Nanobody mutants against the magnesium and cobalt efflux protein CorC

Target, bacterial CorC (possibly a single domain): MSSSSGEIEDEYDEEEDIDFRQLSRHTWTVRALASIEDFNDAFDTHFSDEEVDTIGGLVMQAFGHLPARGESIDIDGYQFKVAMADSRRIIQVHVKLPDDAPQPKLEE

Starting nanobody, numbered sequentially along the chain: QVQLVESGGGLVQPGGSLRLSCAASGSSSRLYGYGWYRQAPGEQRESVASMDYYGVTNYADSVKGRFTISRDNAKNTVALQMNSLKPEDTAVYYCHAKEIHGNSMDDYWGQGTQVTVSS

Co-folded model of the target and the binder:
């Protein structure tokens, strides 16, 4: 019984596990554990990963402390807003791109 | 793991001064916050002074103008200069530090050093 081959891409749902997801025309959901290197590759940016390795780390470094949900900060024209956090960590941010930013390379 | 060791506590008369020091070791990266807390017998631990990554300081109202937190990155230490000490400042003083690991901000505490202000 091998006549049916499933189409996997149709309901390939990794939305909870993916690092970057477009939320609106200029805003993206970004997991805080996403690496700065992967973000730079996807968004054509040059954020430093010399002291911290993750987007959550970058945001904490920019604030100088652990921010609460709803706080935002601008880093090189990109607005990072804390979307999910707890008492010890950032879980997810929303990133608003500058109007002239290149289109991210995420969708296949 | 970060280890914090306090020193400089002791007995001093009212109006005197003490300088507490906290040595940090075991960090693989720059620490993102330092603080001093204190706890008197039967009371909750309270924040006394703090300094974030950029050097922005905050002080409890009860110590403003008398205490100064400072950092020496060459020695990997943080200090609390305590002037014009009062009997109300009597407590165990704890060093506190924060470090970024991944997407988390981890807290570390020292063992504490006793400060006693008594005539």

All structures and effects on binding described here were computed, not measured.

1. The mutant with p.Tyr53Phe in CDR2 and p.Asn103Ser and p.Ser104Gly in CDR3 ranked far worse than the starting nanobody, which remained the current lead. No reliable binding pose emerged. The binder's Tyr53 had hydrogen-bonded to target Glu51, while its Asn103 had rested against target Ala32 and Leu33 and bonded to the Ile90 backbone. Phenylalanine lacks the hydroxyl and serine has less reach, so either loss could have mattered.

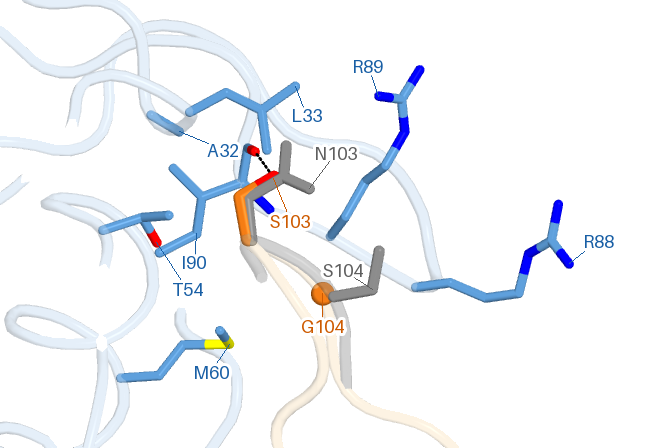
p.Asn103Ser and p.Ser104Gly near target Ala32, Leu33, Arg89 and Ile90, with old side chains gray, new ones orange and target residues blue. These views use one predicted model apiece and draw its polar contacts as dashes; the text goes by what most predictions agree on, which may be fewer bonds.

2. With p.Ser104Ala and p.Met105Leu in CDR3, the nanobody was predicted to bind more tightly and became the current lead. Ser104 had only grazed the target, whereas alanine packed against target Arg89. Leu105 kept methionine's contact with target Met60 and its backbone bond to Arg88, but gave up His65 and Leu66. The binder's Tyr32 also shifted from target Glu51 and Gln61 toward Met60 and Gly64. Better nonpolar packing may explain the gain, though neither mutation was tested alone.

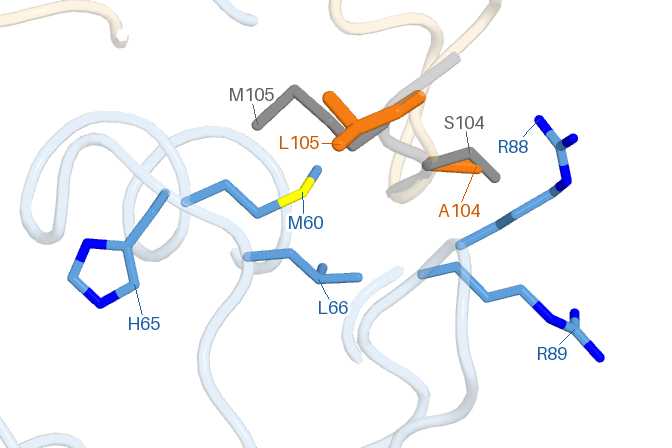
p.Met105Leu and p.Ser104Ala with target Met60, His65, Leu66, Arg88 and Arg89.

3. Combining p.Arg30Lys in CDR1 with p.Leu105Ser and p.Asp107Lys in CDR3 gave a mutant that ranked far worse than the current lead and had no dependable pose. The binder's Arg30 and Asp107 had made no lasting target contact. Suspicion therefore fell on position 105, where a small polar serine replaced the leucine beside target Met60, although the charge reversal at 107 could have contributed.

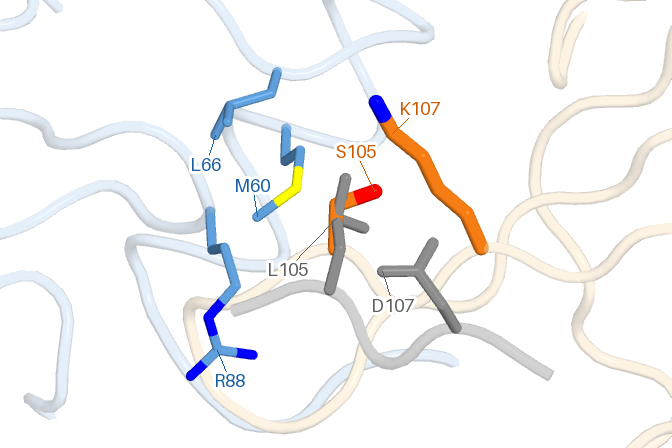
p.Leu105Ser and p.Asp107Lys with target Met60, Leu66 and Arg88.

4. The pair p.Arg30His and p.Tyr53Gln was predicted to bind far more weakly, and the complex could not be modelled with confidence. In the current lead, the binder's Tyr53 hydrogen-bonded to target Glu51 and Gln61 and lay against Gln61 and Gly64. Glutamine can form hydrogen bonds but is shorter and lacks the flat ring, which probably mattered more than replacing the unengaged Arg30.

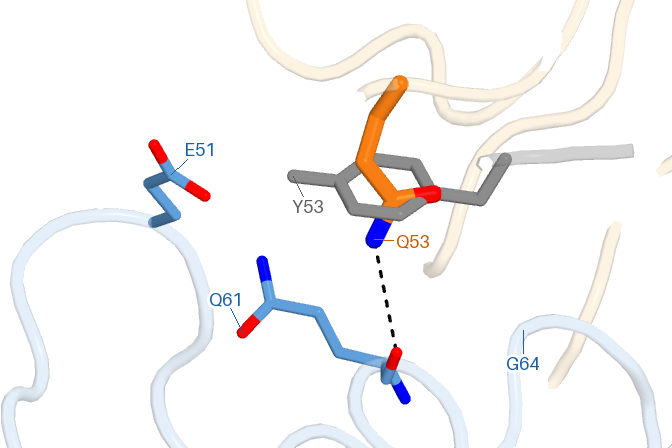
p.Tyr53Gln with target Glu51, Gln61 and Gly64.

5. Introducing p.Tyr32Ile in CDR1 and p.Tyr54Arg in CDR2 made the nanobody rank worse. Tyr32 had bonded to the backbone of target Met60 and His65 and packed on both and on Gly64, whereas isoleucine only brushed Gly64. Tyr54 had bonded to the backbone of target Gln61 and Ala62, but arginine found no stable partner. The binder's Tyr53 also lost its bonds to Glu51 and Gln61, suggesting a looser hold around the end of this target helix.

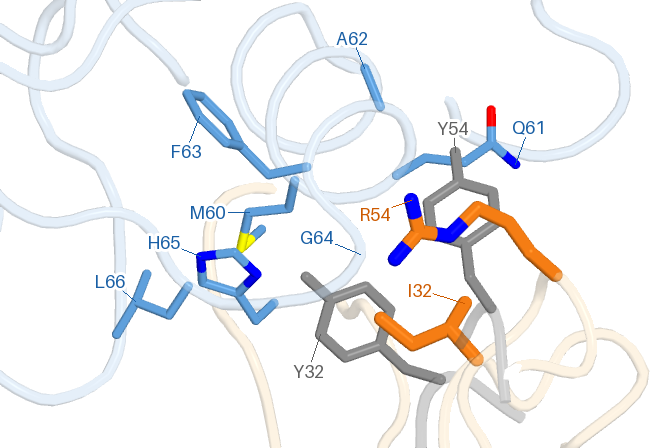
p.Tyr32Ile and p.Tyr54Arg along target Met60 to Leu66.

6. A mutant carrying p.Arg30His and, in CDR2, p.Asp52Tyr ranked far worse and yielded no trustworthy pose. The binder's Asp52 had sat against target Gly64. A glycine lets a partner come close to the backbone, so a bulky tyrosine may have crowded the spot. The histidine, shared with mutant 4, could not be excluded as a cause.

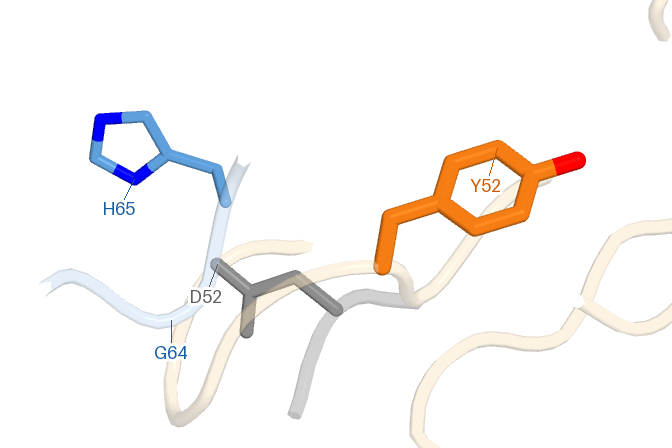
p.Asp52Tyr, overlaid on the current lead's pose, with target Gly64 and His65.

7. Tighter binding was predicted for p.Tyr54His together with p.Lys98Ser in CDR3, and this mutant became the current lead. His54 preserved tyrosine's hydrogen bonds to the backbone of target Gln61 and Ala62 and still packed on Gly64, though no longer on Ala62 or Phe63. A smaller ring with a hydrogen-bond donor apparently sufficed. Neither residue at binder position 98 engaged the target steadily, so the contacts did not explain the improvement.

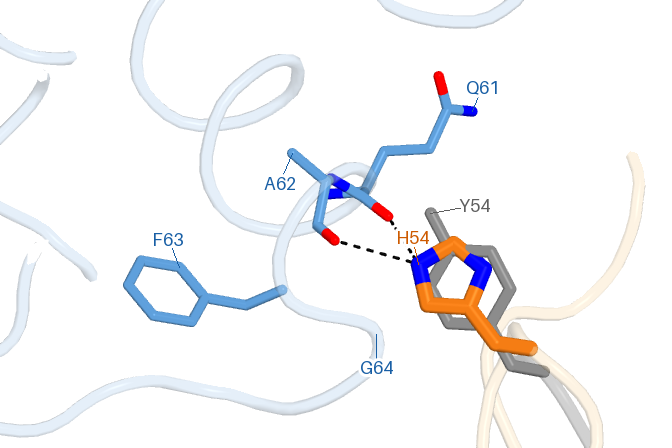
p.Tyr54His with target Gln61, Ala62, Phe63 and Gly64.

8. The combination of p.Asp52Asn, p.Tyr53Ser and p.Asn103Asp was predicted to bind far more weakly, with no reliable pose. Serine removed the ring and hydroxyl reach of the binder's Tyr53. Aspartate kept the shape of Asn103 but lacked its donor amide, and would have put a charge beside the nonpolar target residues Ala32 and Leu33. Either change could have masked any effect of Asn52.

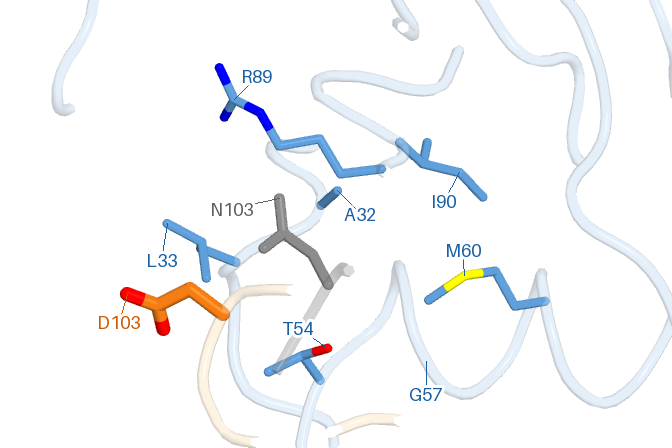
p.Asn103Asp, overlaid on the current lead's pose, with target Ala32, Leu33, Thr54 and Ile90.

9. With p.Tyr32Leu and the CDR3 mutation p.Asp106Glu, the nanobody ranked worse. Leu32 kept tyrosine's packing on target Met60, Gly64 and His65, but its side chain could not bond to their backbone. Glu106 only skimmed target Arg88, where aspartate had made no steady contact. The lost hydrogen bonds were a possible cost, but the effects of the two mutations could not be separated.

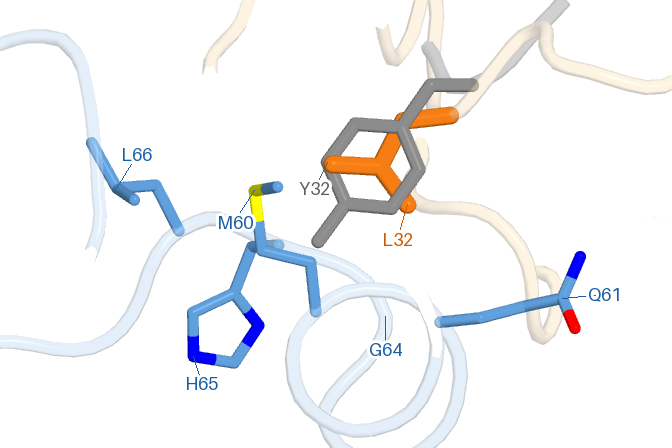
p.Tyr32Leu with target Met60, Gln61, Gly64 and His65.

10. The mutant combining p.Arg30Gly, p.Tyr32Leu and p.Asp52Asn ranked better and took over as the current lead. Leu32 now packed on target Gln61 as well as Met60, Gly64 and His65. Asn52 added a hydrogen bond to the Gly64 backbone, plausibly because its amide can donate to a carbonyl where aspartate cannot. Gly30 touched the target only lightly. Elsewhere, the binder's Tyr53 moved off Gly64 to pack on Glu51, and Leu105 left Met60. Since Leu32 also appeared in mutant 9, its value seemed to depend on the accompanying changes.

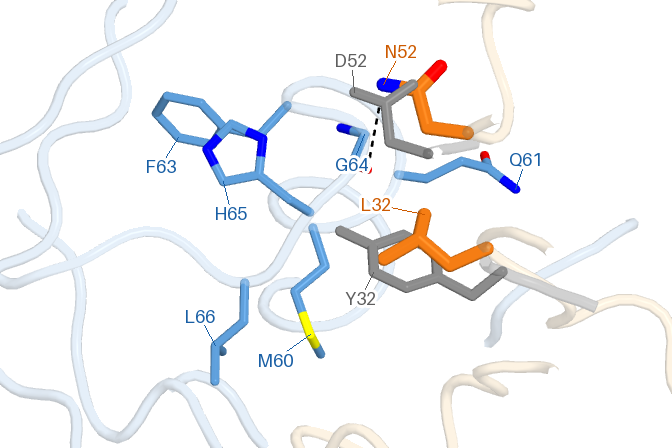
p.Tyr32Leu and p.Asp52Asn with target Met60, Gln61, Gly64 and His65.

11. Far weaker binding was predicted when p.Tyr53Leu was paired with p.Asn103Phe. Leu53 still lay against target Gln61 but no longer bonded to it or to Glu51. Phe103 packed on target Leu33, Thr54 and Arg89, yet lost Ala32 and the bonds to the Ile90 backbone. At both sites, nonpolar contact seemed a poor substitute for well-placed hydrogen bonds.

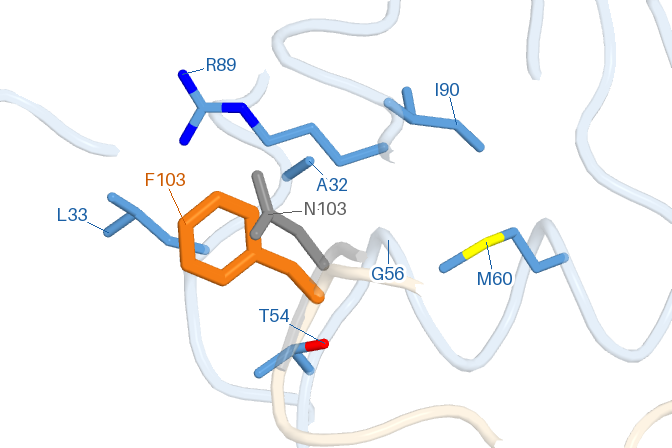
p.Asn103Phe with target Ala32, Leu33, Thr54, Arg89 and Ile90.

12. The mutant with p.Ser29Glu and p.Leu32Gly in CDR1, plus p.Asp106Gln, ranked far worse. None of the new residues held a steady target contact. In the current lead, Ser29 bonded to the backbone of target Glu51, an acidic neighbour likely to repel glutamate. Glycine removed the side chain that had covered target Met60, Gln61, Gly64 and His65. Neutral glutamine could not keep the salt bridge that Asp106 by then made with target Arg88.

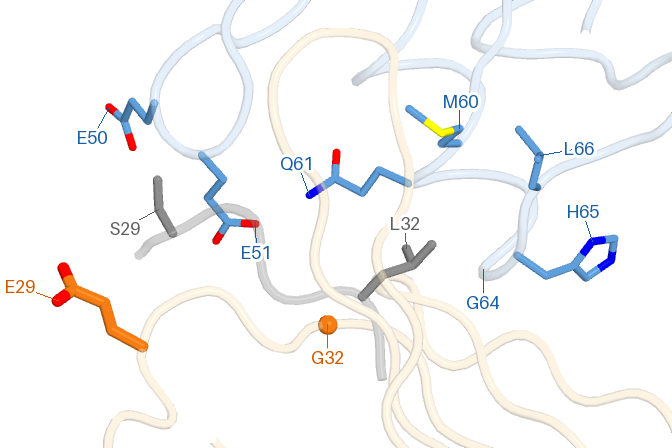
p.Leu32Gly and p.Ser29Glu with target Glu51, Met60, Gln61, Gly64 and His65.

13. Together, p.Tyr53Phe and p.Ala104Gln were predicted to bind more weakly. Phe53 retained packing on target Gln61 but lost Glu51 and the side-chain hydrogen bonding, and the binder's Leu32 slipped off Met60. Gln104 contacted target Arg88 in addition to Arg89. The missing hydroxyl was the likelier cause, though the larger residue at 104 may have carried its own cost.

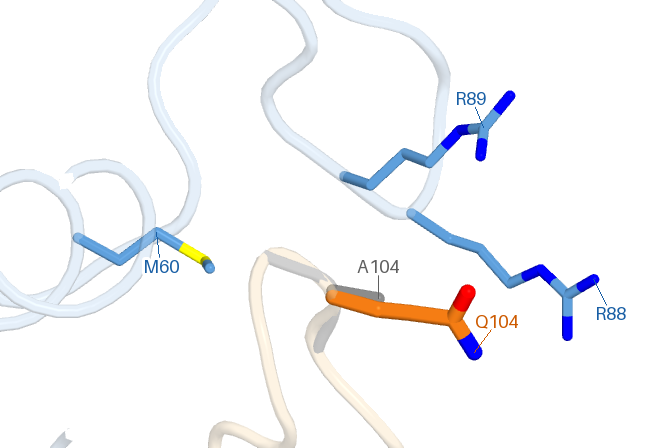
p.Ala104Gln with target Met60, Arg88 and Arg89.

14. Changing CDR2 by p.Asn52Tyr and p.Tyr53Glu produced a mutant that ranked far worse. Tyr52 still met target Gly64 but without the backbone bond. Glu53 had no stable contact, perhaps because target Glu51 repelled it. The neighbouring His54 also lost its bonds to the backbone of target Gln61 and Ala62, suggesting that the disturbance spread along the loop.

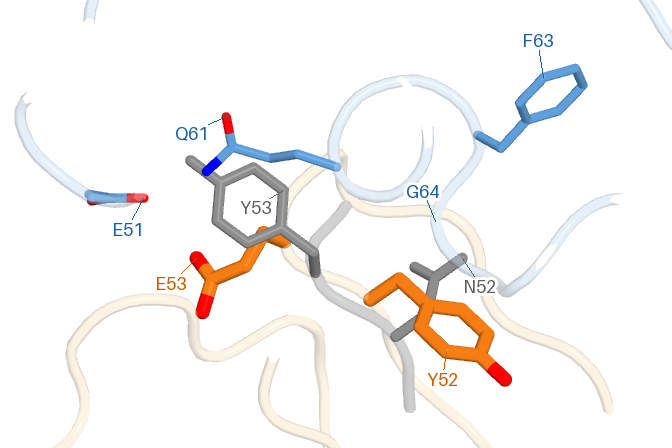
p.Tyr53Glu and p.Asn52Tyr with target Glu51, Gln61, Phe63 and Gly64.

15. A nanobody bearing p.Leu32Ile, p.Tyr53Glu and p.Asp106Glu was predicted to bind far more weakly and had no credible pose. Glu53 again replaced the partner of target Glu51 with a like charge. Isoleucine branches nearer the backbone than leucine and may have fitted poorly by target Gly64, as in mutant 5, while the longer Glu106 may have misaligned the salt bridge to Arg88.

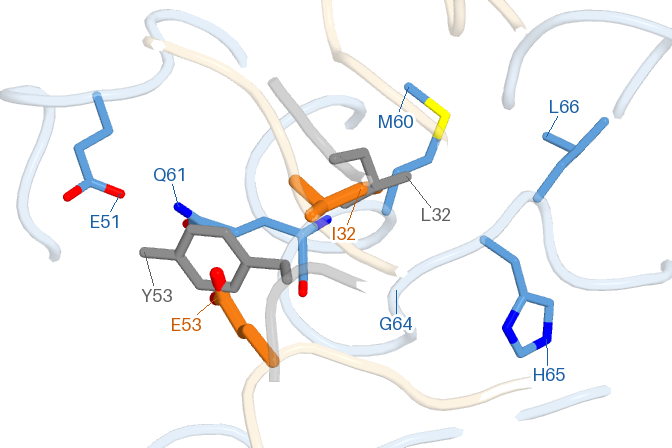
p.Leu32Ile and p.Tyr53Glu with target Glu51, Met60, Gln61, Gly64 and His65.

16. The mutant with p.Gly30Ala and p.Leu105Val ranked worse. Ala30, like glycine, only grazed target Glu51 and Val52. Val105 kept the backbone bond to target Arg88 and gained packing on Met60 and Leu66, while the binder's Leu32 lost Gln61. These contacts did not clearly account for the decline.

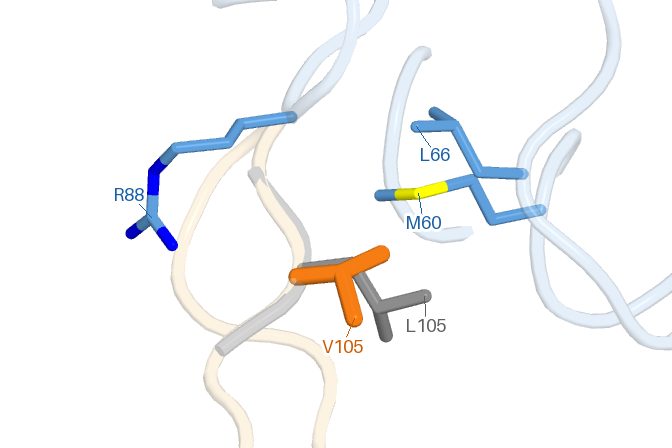
p.Leu105Val with target Met60, Leu66 and Arg88.

Mutant 10 was the best design overall, ranking far better than the start with a confidently modelled interface. It carried p.Arg30Gly, p.Tyr32Leu, p.Asp52Asn, p.Tyr54His, p.Lys98Ser, p.Ser104Ala and p.Met105Leu.

Final sequence: QVQLVESGGGLVQPGGSLRLSCAASGSSSGLLGYGWYRQAPGEQRESVASMNYHGVTNYADSVKGRFTISRDNAKNTVALQMNSLKPEDTAVYYCHASEIHGNALDDYWGQGTQVTVSS

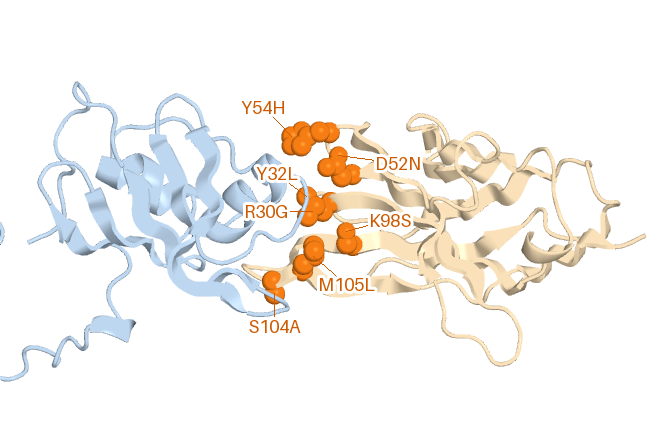
The final complex, with the target pale blue, the nanobody pale orange and side chains differing from the start as orange spheres.

The predictions favored a binder that hydrogen-bonded to CorC's exposed backbone and packed closely around its Met60 to His65 stretch. In CDR2, that meant Asn52 against target Gly64, Tyr53 bridging Glu51 and Gln61, and a donor ring such as His54 at the Gln61 and Ala62 backbone. In CDR1, it meant a small polar Ser29 by target Glu51 and Leu32 over the helix end, the latter favored alongside Gly30 and Asn52. In CDR3, Ile100 covered target Val52, Gly57, Met60 and Gln61, and the Gly102 backbone bonded to Thr54, though neither was varied. Asn103 bonded to the target Ile90 backbone, Ala104 packed on Arg89, and Leu105 and Asp106 held Arg88 by backbone bond and salt bridge.

Every mutant that replaced the binder's Tyr53 or Asn103 ranked worse or far worse. The predictions also disfavored designs with acidic side chains facing target Glu51, tyrosine at binder position 52, arginine at 54, glycine or isoleucine at 32, serine or valine at 105, or a replacement for Asp106. Because mutations always came in groups, these preferences remained inferences.